Q: The target is a bacterial mycothiol acetyltransferase: MDKAAATTEPPFVIRVGRRDDLSQLVEVYRSGYEGLEEYAETDDDDIRDYLNWLYEGDPNGFWVAEANGELIGFVSVHSDWWDRRYQRRTAEIHELVVRKDWQSRGVGRALMMAALDYARAQGDDYASLWVGEGNTKAREWYRRLGFEEVGKGWGIWVRMVKKLRDNL

The starting design is a 76-residue minibinder: MSRSRVLRLLERALEFFESRIDRSRDNRRAERDYNFARRKVSRFLRRARENEDMNESELRSMFFKVIRYIAFFIFD

The predicted pose of the binder on its target:
């Protein structure tokens, strides 16, 4: 089964993030990890420090989804990331988070497409991510997007990698 | 995983990151990443040391939250 049929026109927009967005994203992060807290930071200071590190590592790889003046999701990509486990450069997708009330409405797909387009524009050959081993819905979803689980995981984490250029 | 093993592992990680920061002054990206990892480990160590009642399940949970970031930089 190939790509799913196109969704209806979305009531949200995707844009490059700004430093000013980060304070609002603390609650977006917490909302998106509801029920998955074992895979997430839960302390406000830890979340803020993490969001700052994500943004500052590659500001042009930080994208947000916005609806009705509110932020409803984000994705963080660090281009030209060194994957020590597989000894290669990747676009590391550190986070893909959608506010709970906006999940399953195309937001995650739109954010991921922005991340992958950015990675390709940077010349990255691979995209990679960690996903919680118990987050079976996300693991299946990433597989449908062409990510494959690789090697041994690490603790509660599964490593997934996608080729950004194929036909070789 | 026992409390003492977790603490020793994280203490070793802290030493590793501090050494890497010192040797990465010419590489701002690497220095930022190692400092982030150091902060994560340091905060966890402080919390674990201050709460000796934390059971092995809680320690394991916190450890694996932190280790994802450590794995980017230590694991080969």
């Amino acid at each position: 089964m190939d790509k799913a049929a196109a969704t209806t026109e979305p009531p949200f927009v995707i844009r490059v993030g700004r430093r000013d967005d980060l304070s609002q994203l603390v609650e977006v992060y917490r909302s998106g990890y509801e029920g998955l807290e074992e895979y997430a930071e839960t302390d406000d200071d830890d979340i803020r420090d993490y969001l700052n590190w994500l943004y500052e590592g590659d500001p042009n790889g930080f994208w947000v989804a916005e609806a009705n003046g509110e932020l409803i999701g984000f994705v963080s990509v660090h281009s030209d990331w060194w994957d020590r486990r597989y000894q290669r450069r990747t676009a590391e997708i550190h986070e893909l988070v959608v506010r709970k009330d906006w999940q399953s409405r195309g937001v995650g797909r739109a954010l991921m497409m922005a991340a992958l387009d950015y990675a390709r524009a940077q010349g990255d050959d691979y995209a990679s991510l960690w996903v919680g081993e118990g987050n079976t819905k996300a693991r299946e979803w990433y597989r449908r997007l062409g990510f494959e689980e690789v090697g041994k995981g690490w603790g509660i984490w599964v490593r997934m990698v996608k080729k950004l250029r194929d036909n070789l | 995983m026992s409390r003492s093993r977790v603490l020793r592992l994280l203490e070793r990680a802290l030493e590793f990151f501090e050494s890497r920061i010192d040797r990465s002054r010419d590489n701002r990206r690497a220095e930022r990443d190692y400092n982030f990892a150091r902060r994560k480990v340091s905060r966890f160590l402080r919390r674990a040391r201050e709460n000796e009642d934390m059971n092995e399940s809680e320690l394991r949970s916190m450890f694996f939250k932190v280790i994802r970031y450590i794995a980017f930089f230590i694991f080969d």

How does it sit on the target?

A: All structures and binding effects here are computational predictions, not experimental measurements. The binder's second helix lays Phe36 against target Asp49, Tyr50 and Trp53, and its basic side chains pair with target Glu41, Asp43, Asp46 and Asp49. Its third helix meets an aromatic surface that includes target Trp81, Trp130, Trp154 and Trp157.

Q: Binder Arg43 forms a salt bridge with target Asp46, while binder Phe64 rests on target Gly155 and Ile156 and hydrogen-bonds through its backbone to Trp157. Should Arg43→Lys/Phe64→Trp go into affinity maturation?

A: It is optional; predicted binding seems unaffected, so the parent sequence stays. Lysine preserves the charge and salt bridge. Tryptophan keeps the old contacts and adds target Trp154, without evident benefit.

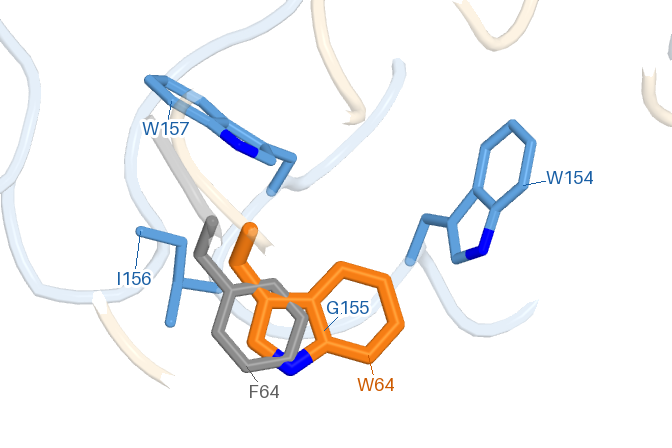
Phe64→Trp beside target Trp154, Gly155, Ile156 and Trp157, with the old side chain gray, the new one orange and target residues blue. Throughout, dashed lines are the polar contacts of just the one model drawn; the text counts only contacts that most of the models share.

Q: Binder Ala71 touches target Trp154, and binder Asp76, in the terminal loop, grazes target Arg84. Is binding lower or higher after Ala71→Leu/Asp76→Gln?

A: It is predicted to be higher, and this candidate becomes the parent sequence. Leu71 reaches target Trp130, Gly153 and Trp157, while Gln76 lies against target Trp81 and makes a backbone hydrogen bond to Arg84. Leucine plausibly fills more of the aromatic surface, but either edit could be responsible.

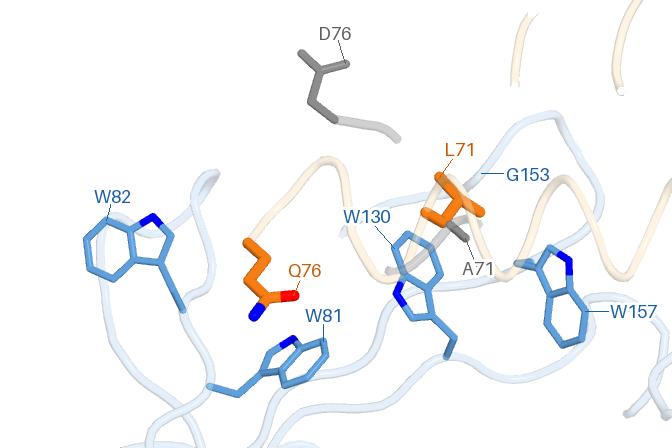
Ala71→Leu/Asp76→Gln near target Trp81, Trp130, Gly153 and Trp157, with the old binder overlaid on the new pose.

Q: Binder Ile67, in the third helix, contacts target Trp154, Ile156 and Trp157. How does Ile67→Val compare with the parent sequence?

A: It outperforms it in predicted affinity and is carried forward. Valine touches the same residues with one carbon fewer. It may fit more comfortably, but the contacts do not explain the gain.

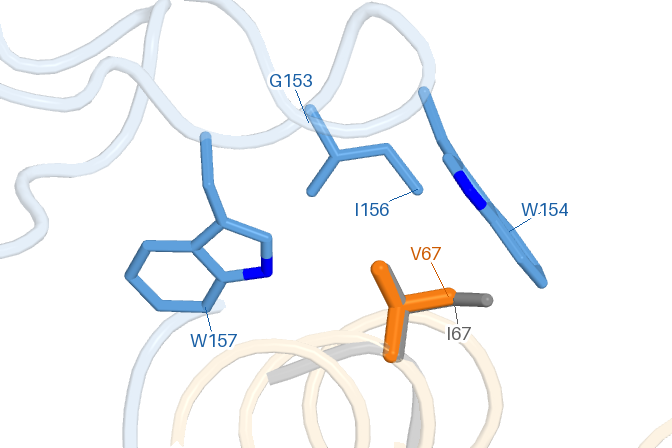
Ile67→Val beside target Trp154, Ile156 and Trp157.

Q: Binder Arg29 hydrogen-bonds to the backbone of target Ser79 and Asp80, binder Phe44 skims target Glu41 and Asp46, and binder Leu71 sits on target Trp130, Gly153 and Trp157. Would Arg29→Leu/Phe44→His/Leu71→Glu strengthen the grip?

A: No, the predicted grip weakens, and the edits are dropped. Leu29 has no lasting contact, His44 hydrogen-bonds to target Glu41, and Glu71 pairs with target Arg85 while touching Trp130 and Trp154. A charge among tryptophans may be costly, as may losing Arg29's bonds.

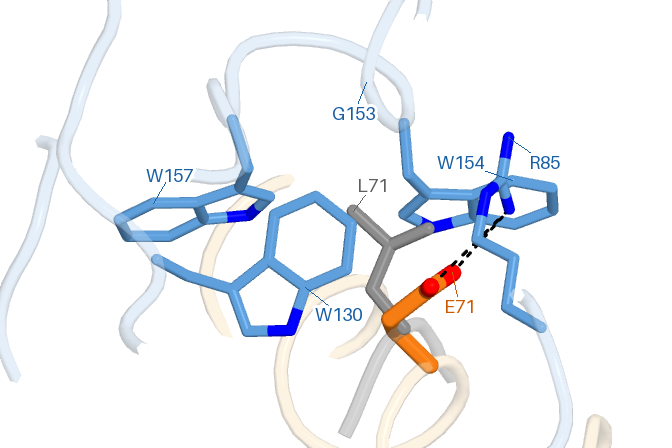
Leu71→Glu among target Arg85, Trp130, Trp154 and Trp157.

Q: Binder Arg68 pairs with target Glu95, bonds to the His94 backbone and touches Trp157. Binder Phe73 rests on target Trp53 and Trp81, and binder Arg29 has its backbone partners. Should Arg29→Ser/Arg68→Trp/Phe73→Glu go into affinity maturation?

A: It is optional; predicted binding is about the same, and the parent sequence stands. The binder shifts, and Ser29 loses contact. Trp68 meets target Trp130, Trp154 and Trp157, while Glu73 hydrogen-bonds to target Tyr50 and His94 but approaches acidic Glu92 and Glu95. Gains and losses may cancel.

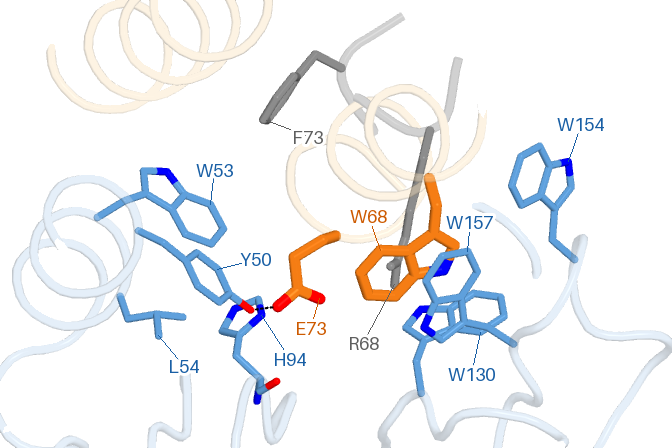
Arg68→Trp/Phe73→Glu near target Tyr50, His94, Trp130 and Trp157, with the old binder overlaid on the new pose.

Q: Binder Phe72 lies against target Trp53, His94 and Trp130. Is binding lower or higher after Phe72→Asp?

A: Lower, in the prediction, so the edit is not kept. Aspartate touches target Trp81 and hydrogen-bonds to Trp130, but leaves Trp53 and His94. A short, charged side chain probably substitutes poorly for hydrophobic packing here.

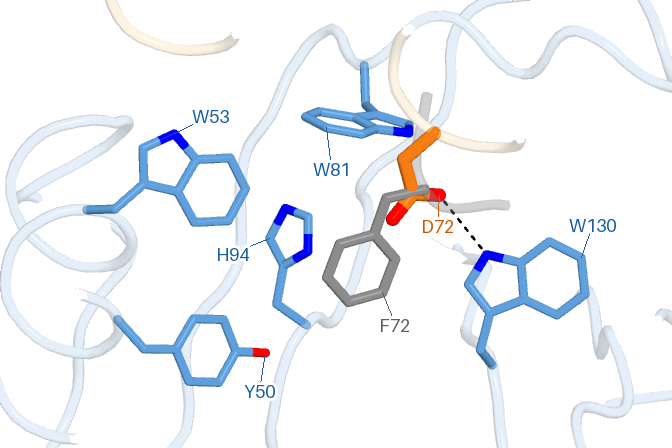
Phe72→Asp among target Trp53, Trp81, His94 and Trp130.

Q: Binder Phe36 presses against target Asp49, Tyr50 and Trp53, and binder Arg43 pairs with target Asp46. How does Phe36→Leu/Arg43→Tyr compare with the parent sequence?

A: It falls far short in predicted affinity and is set aside. The model cannot place the binder reliably, so there are no new contacts to interpret. Losing the ring, the charge or both could be the cause.

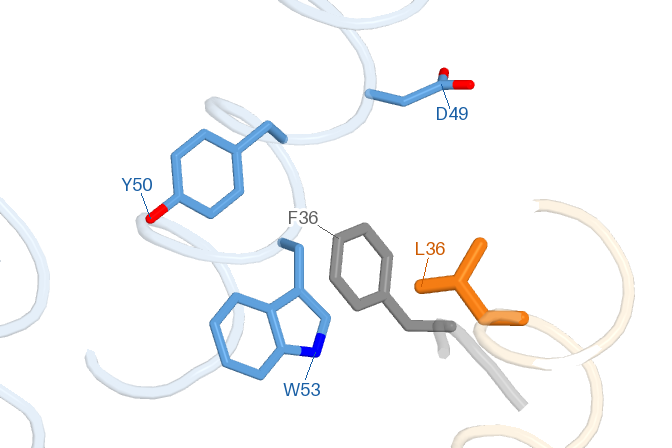
Phe36→Leu with target Asp49, Tyr50 and Trp53.

Q: Would Arg43→Asn alone, replacing the binder's salt bridge to target Asp46, strengthen the grip?

A: No, predicted binding stays roughly where it was, and the parent sequence keeps Arg43. Asparagine makes no persistent contact, so this bridge appears dispensable. That casts suspicion on Leu36 in the previous candidate.

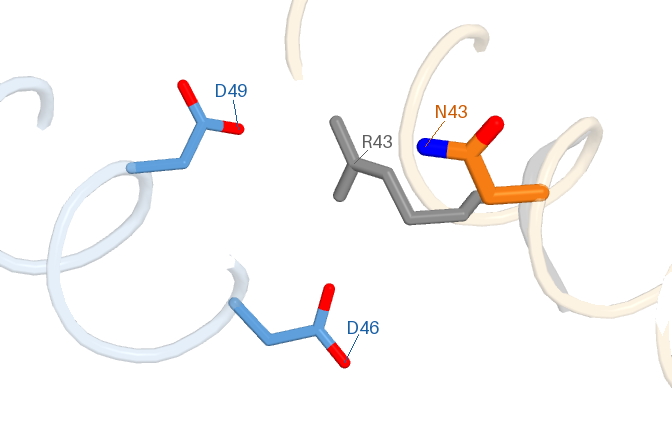
Arg43→Asn near target Asp46 and Asp49.

Q: Binder Arg68 engages target His94, Glu95 and Trp157, and binder Phe72 touches target Trp53, His94 and Trp130. Should Arg68→Met/Phe72→His go into affinity maturation?

A: No; it seems to undermine predicted binding. The binder moves, leaving Met68 on target Trp154 and His72 on target Trp130, Trp154 and Trp157. The lost salt bridge and the more polar ring are both plausible causes.

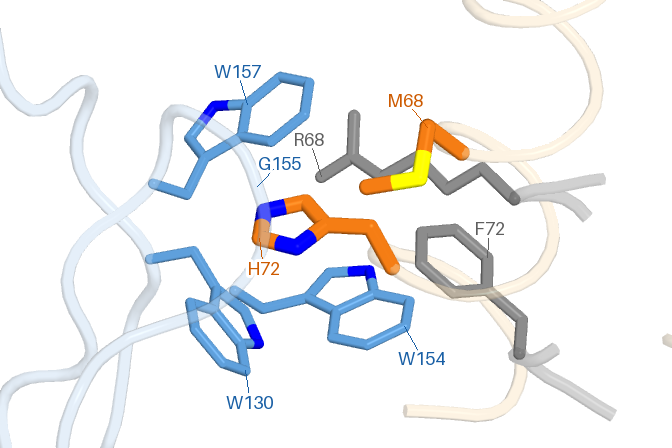
Arg68→Met/Phe72→His near target Trp130, Trp154 and Trp157, with the old binder overlaid on the new pose.

Q: Binder Arg47 pairs with target Asp43 and Asp46, binder Leu71 contacts target Trp130, Gly153 and Trp157, and binder Gln76 meets target Trp81 and Arg84. Is binding lower or higher after Arg47→Asn/Leu71→Phe/Gln76→Tyr?

A: The prediction is lower, and the parent sequence stays. Asn47 loses both bridges, Phe71 trades target Trp157 for Trp154, and Tyr76 keeps glutamine's contacts. Binder Phe64 and Val67 also lose hold of target Trp157. The larger ring may disturb that packing, though the missing charge could matter too.

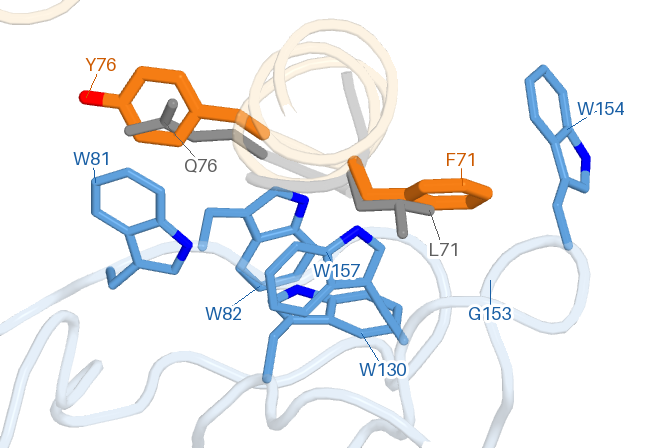
Leu71→Phe/Gln76→Tyr near target Trp81, Trp130, Trp154 and Trp157.

Q: Binder Phe44 only brushes target Glu41 and Asp46, whereas binder Arg68 engages target His94, Glu95 and Trp157. How does Phe44→Leu/Arg68→Glu compare with the parent sequence?

A: Its predicted affinity falls short, so neither edit is kept. The binder shifts, Leu44 finds no regular partner, and Glu68 only hydrogen-bonds to target Trp157. Reversing the charge facing target Glu95 is the likelier cause, although it is not tested alone.

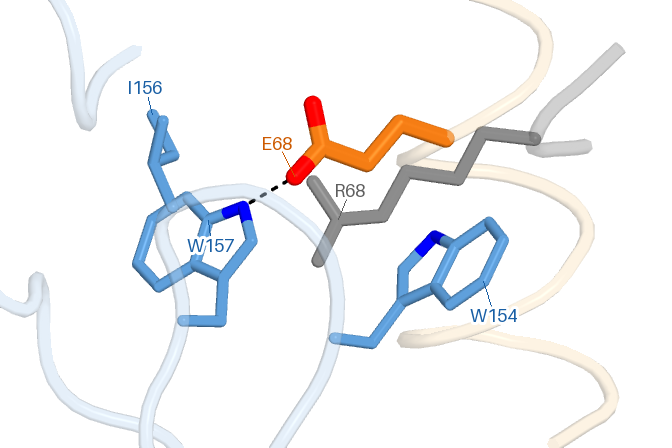
Arg68→Glu near target Trp154, Ile156 and Trp157, with the old binder overlaid on the new pose.

Q: Binder Phe36 contacts target Asp49, Tyr50 and Trp53, binder Phe63 covers target Trp154 and Ile156, and binder Ile70 grazes target Trp154. Would Phe36→Leu/Phe63→Val/Ile70→Val strengthen the grip?

A: No, it greatly weakens the predicted grip and is discarded. Val70 settles against target Trp154, but Leu36 only skims target Asp49, and Val63 hardly reaches target Ile156. Shrinking the two rings probably removes too much packing.

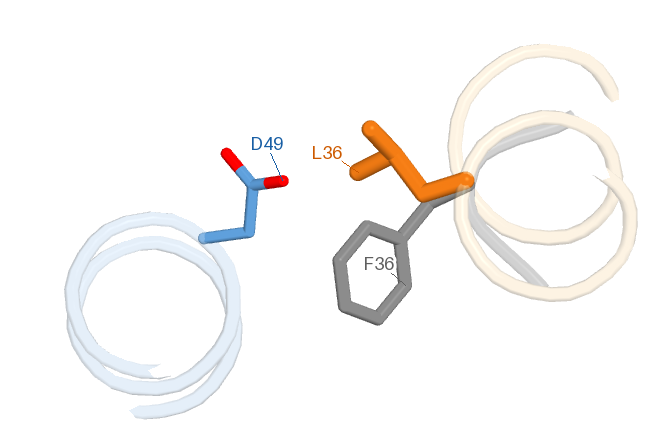
Phe36→Leu near target Asp49, with the old binder overlaid on the new pose.

Q: Should Phe36→Leu by itself, replacing the binder's ring against target Asp49, Tyr50 and Trp53, go into affinity maturation?

A: No; it seems to undermine predicted binding severely, and no dependable binding position emerges. This edit alone could account for both earlier large losses. Leucine is hydrophobic too, so the ring's size and flat face are probably what matter.

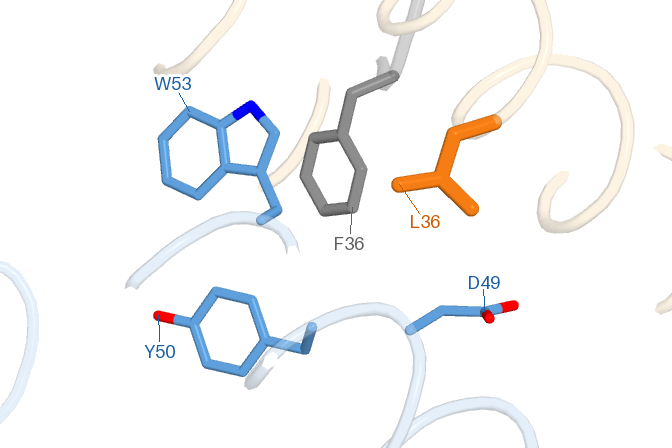
Phe36→Leu alone, with target Asp49, Tyr50 and Trp53.

Q: Binder Phe63, in the third helix, touches target Trp154 and Ile156. Is binding lower or higher after Phe63→His?

A: Neither; predicted binding is essentially the same, and Phe63 stays. Histidine keeps target Ile156 but loses Trp154, suggesting that this particular contact contributes little.

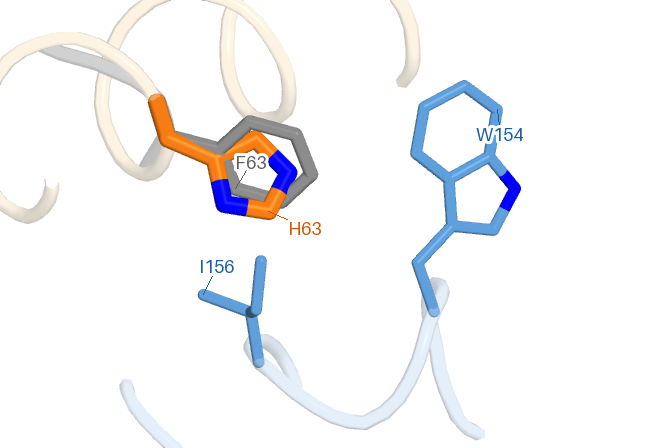
Phe63→His beside target Trp154 and Ile156.

Q: Binder Lys40 pairs with target Glu41 and Asp46. Binder Lys65 touches target Ala40 and Glu41, bonding to the Ala40 backbone, and binder Phe72 meets target Trp53, His94 and Trp130. How does Lys40→Ile/Lys65→Arg/Phe72→Leu compare with the parent sequence?

A: It comes out ahead in predicted affinity and becomes the parent sequence. Ile40 rests against target Asp46 and Asp49. Arg65 forms a salt bridge with target Glu41 and hydrogen-bonds to Tyr50 and the Tyr39 backbone. Leu72 nestles among target Trp81, Glu92, His94 and Trp130. Arginine's extra bonds may help, and leucine keeps position 72 hydrophobic, but no single edit can take the credit.

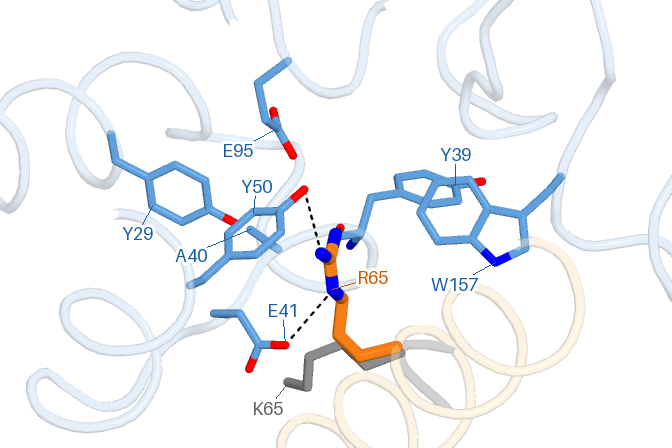
Lys65→Arg among target Tyr39, Ala40, Glu41 and Tyr50.

Q: Binder Ser61 touches target Glu38 and bonds to the Ala40 backbone. Binder Phe64 contacts target Glu38, Tyr39 and Ile156, with a backbone bond to Trp157. Would Ser61→Gln/Phe64→Tyr strengthen the grip?

A: No, predicted binding holds about level, so the parent sequence remains. Both residues keep their contacts, and Gln61 adds target Thr42, while binder Arg65 loses its bond to target Tyr50. Position 64 seems to accept different aromatic rings.

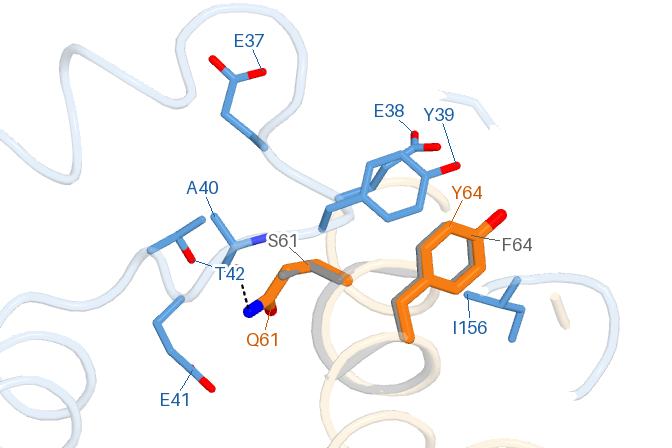
Ser61→Gln/Phe64→Tyr near target Glu38, Tyr39, Ala40, Thr42 and Ile156.

Q: Which design is best overall?

A: It carries Lys40→Ile/Lys65→Arg/Ile67→Val/Ala71→Leu/Phe72→Leu/Asp76→Gln. It is predicted to bind far better than the starting design, with a confidently modelled interface.

Its sequence is: MSRSRVLRLLERALEFFESRIDRSRDNRRAERDYNFARRIVSRFLRRARENEDMNESELRSMFFRVVRYILLFIFQ

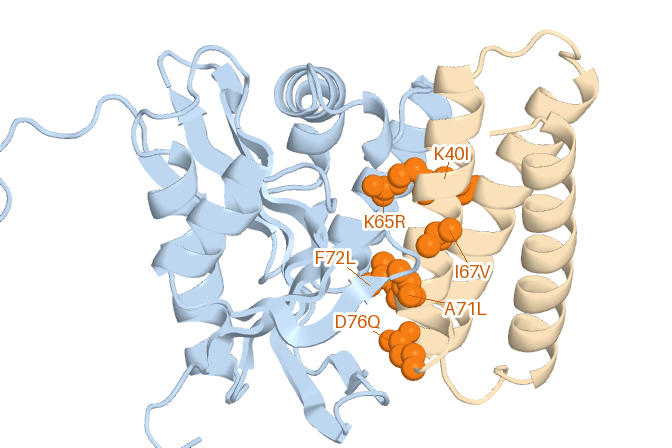
The final complex, with the target pale blue, the binder pale orange and side chains that differ from the start as orange spheres.

Q: What does this target want from a binder?

A: Most clearly, the predictions favor phenylalanine at binder position 36, against target Tyr50 and Trp53. Along the third helix, they favor an aromatic ring at 64 and moderately sized hydrophobic side chains on the target's tryptophans: valine at 67 and leucine at 71 and 72.

They also favor binder Arg65 facing target Glu41, alongside Ile40 and Gln76, though these gains come only from combined edits. Binder Arg68 facing target Glu95 looks worth keeping, although a candidate with tryptophan there holds level in a shifted pose. Binder positions 43 and 63 tolerate some substitution.

The predictions argue against leucine at 36 and aspartate at 72 and, less certainly, against glutamate at 68 or 71 and phenylalanine at 71.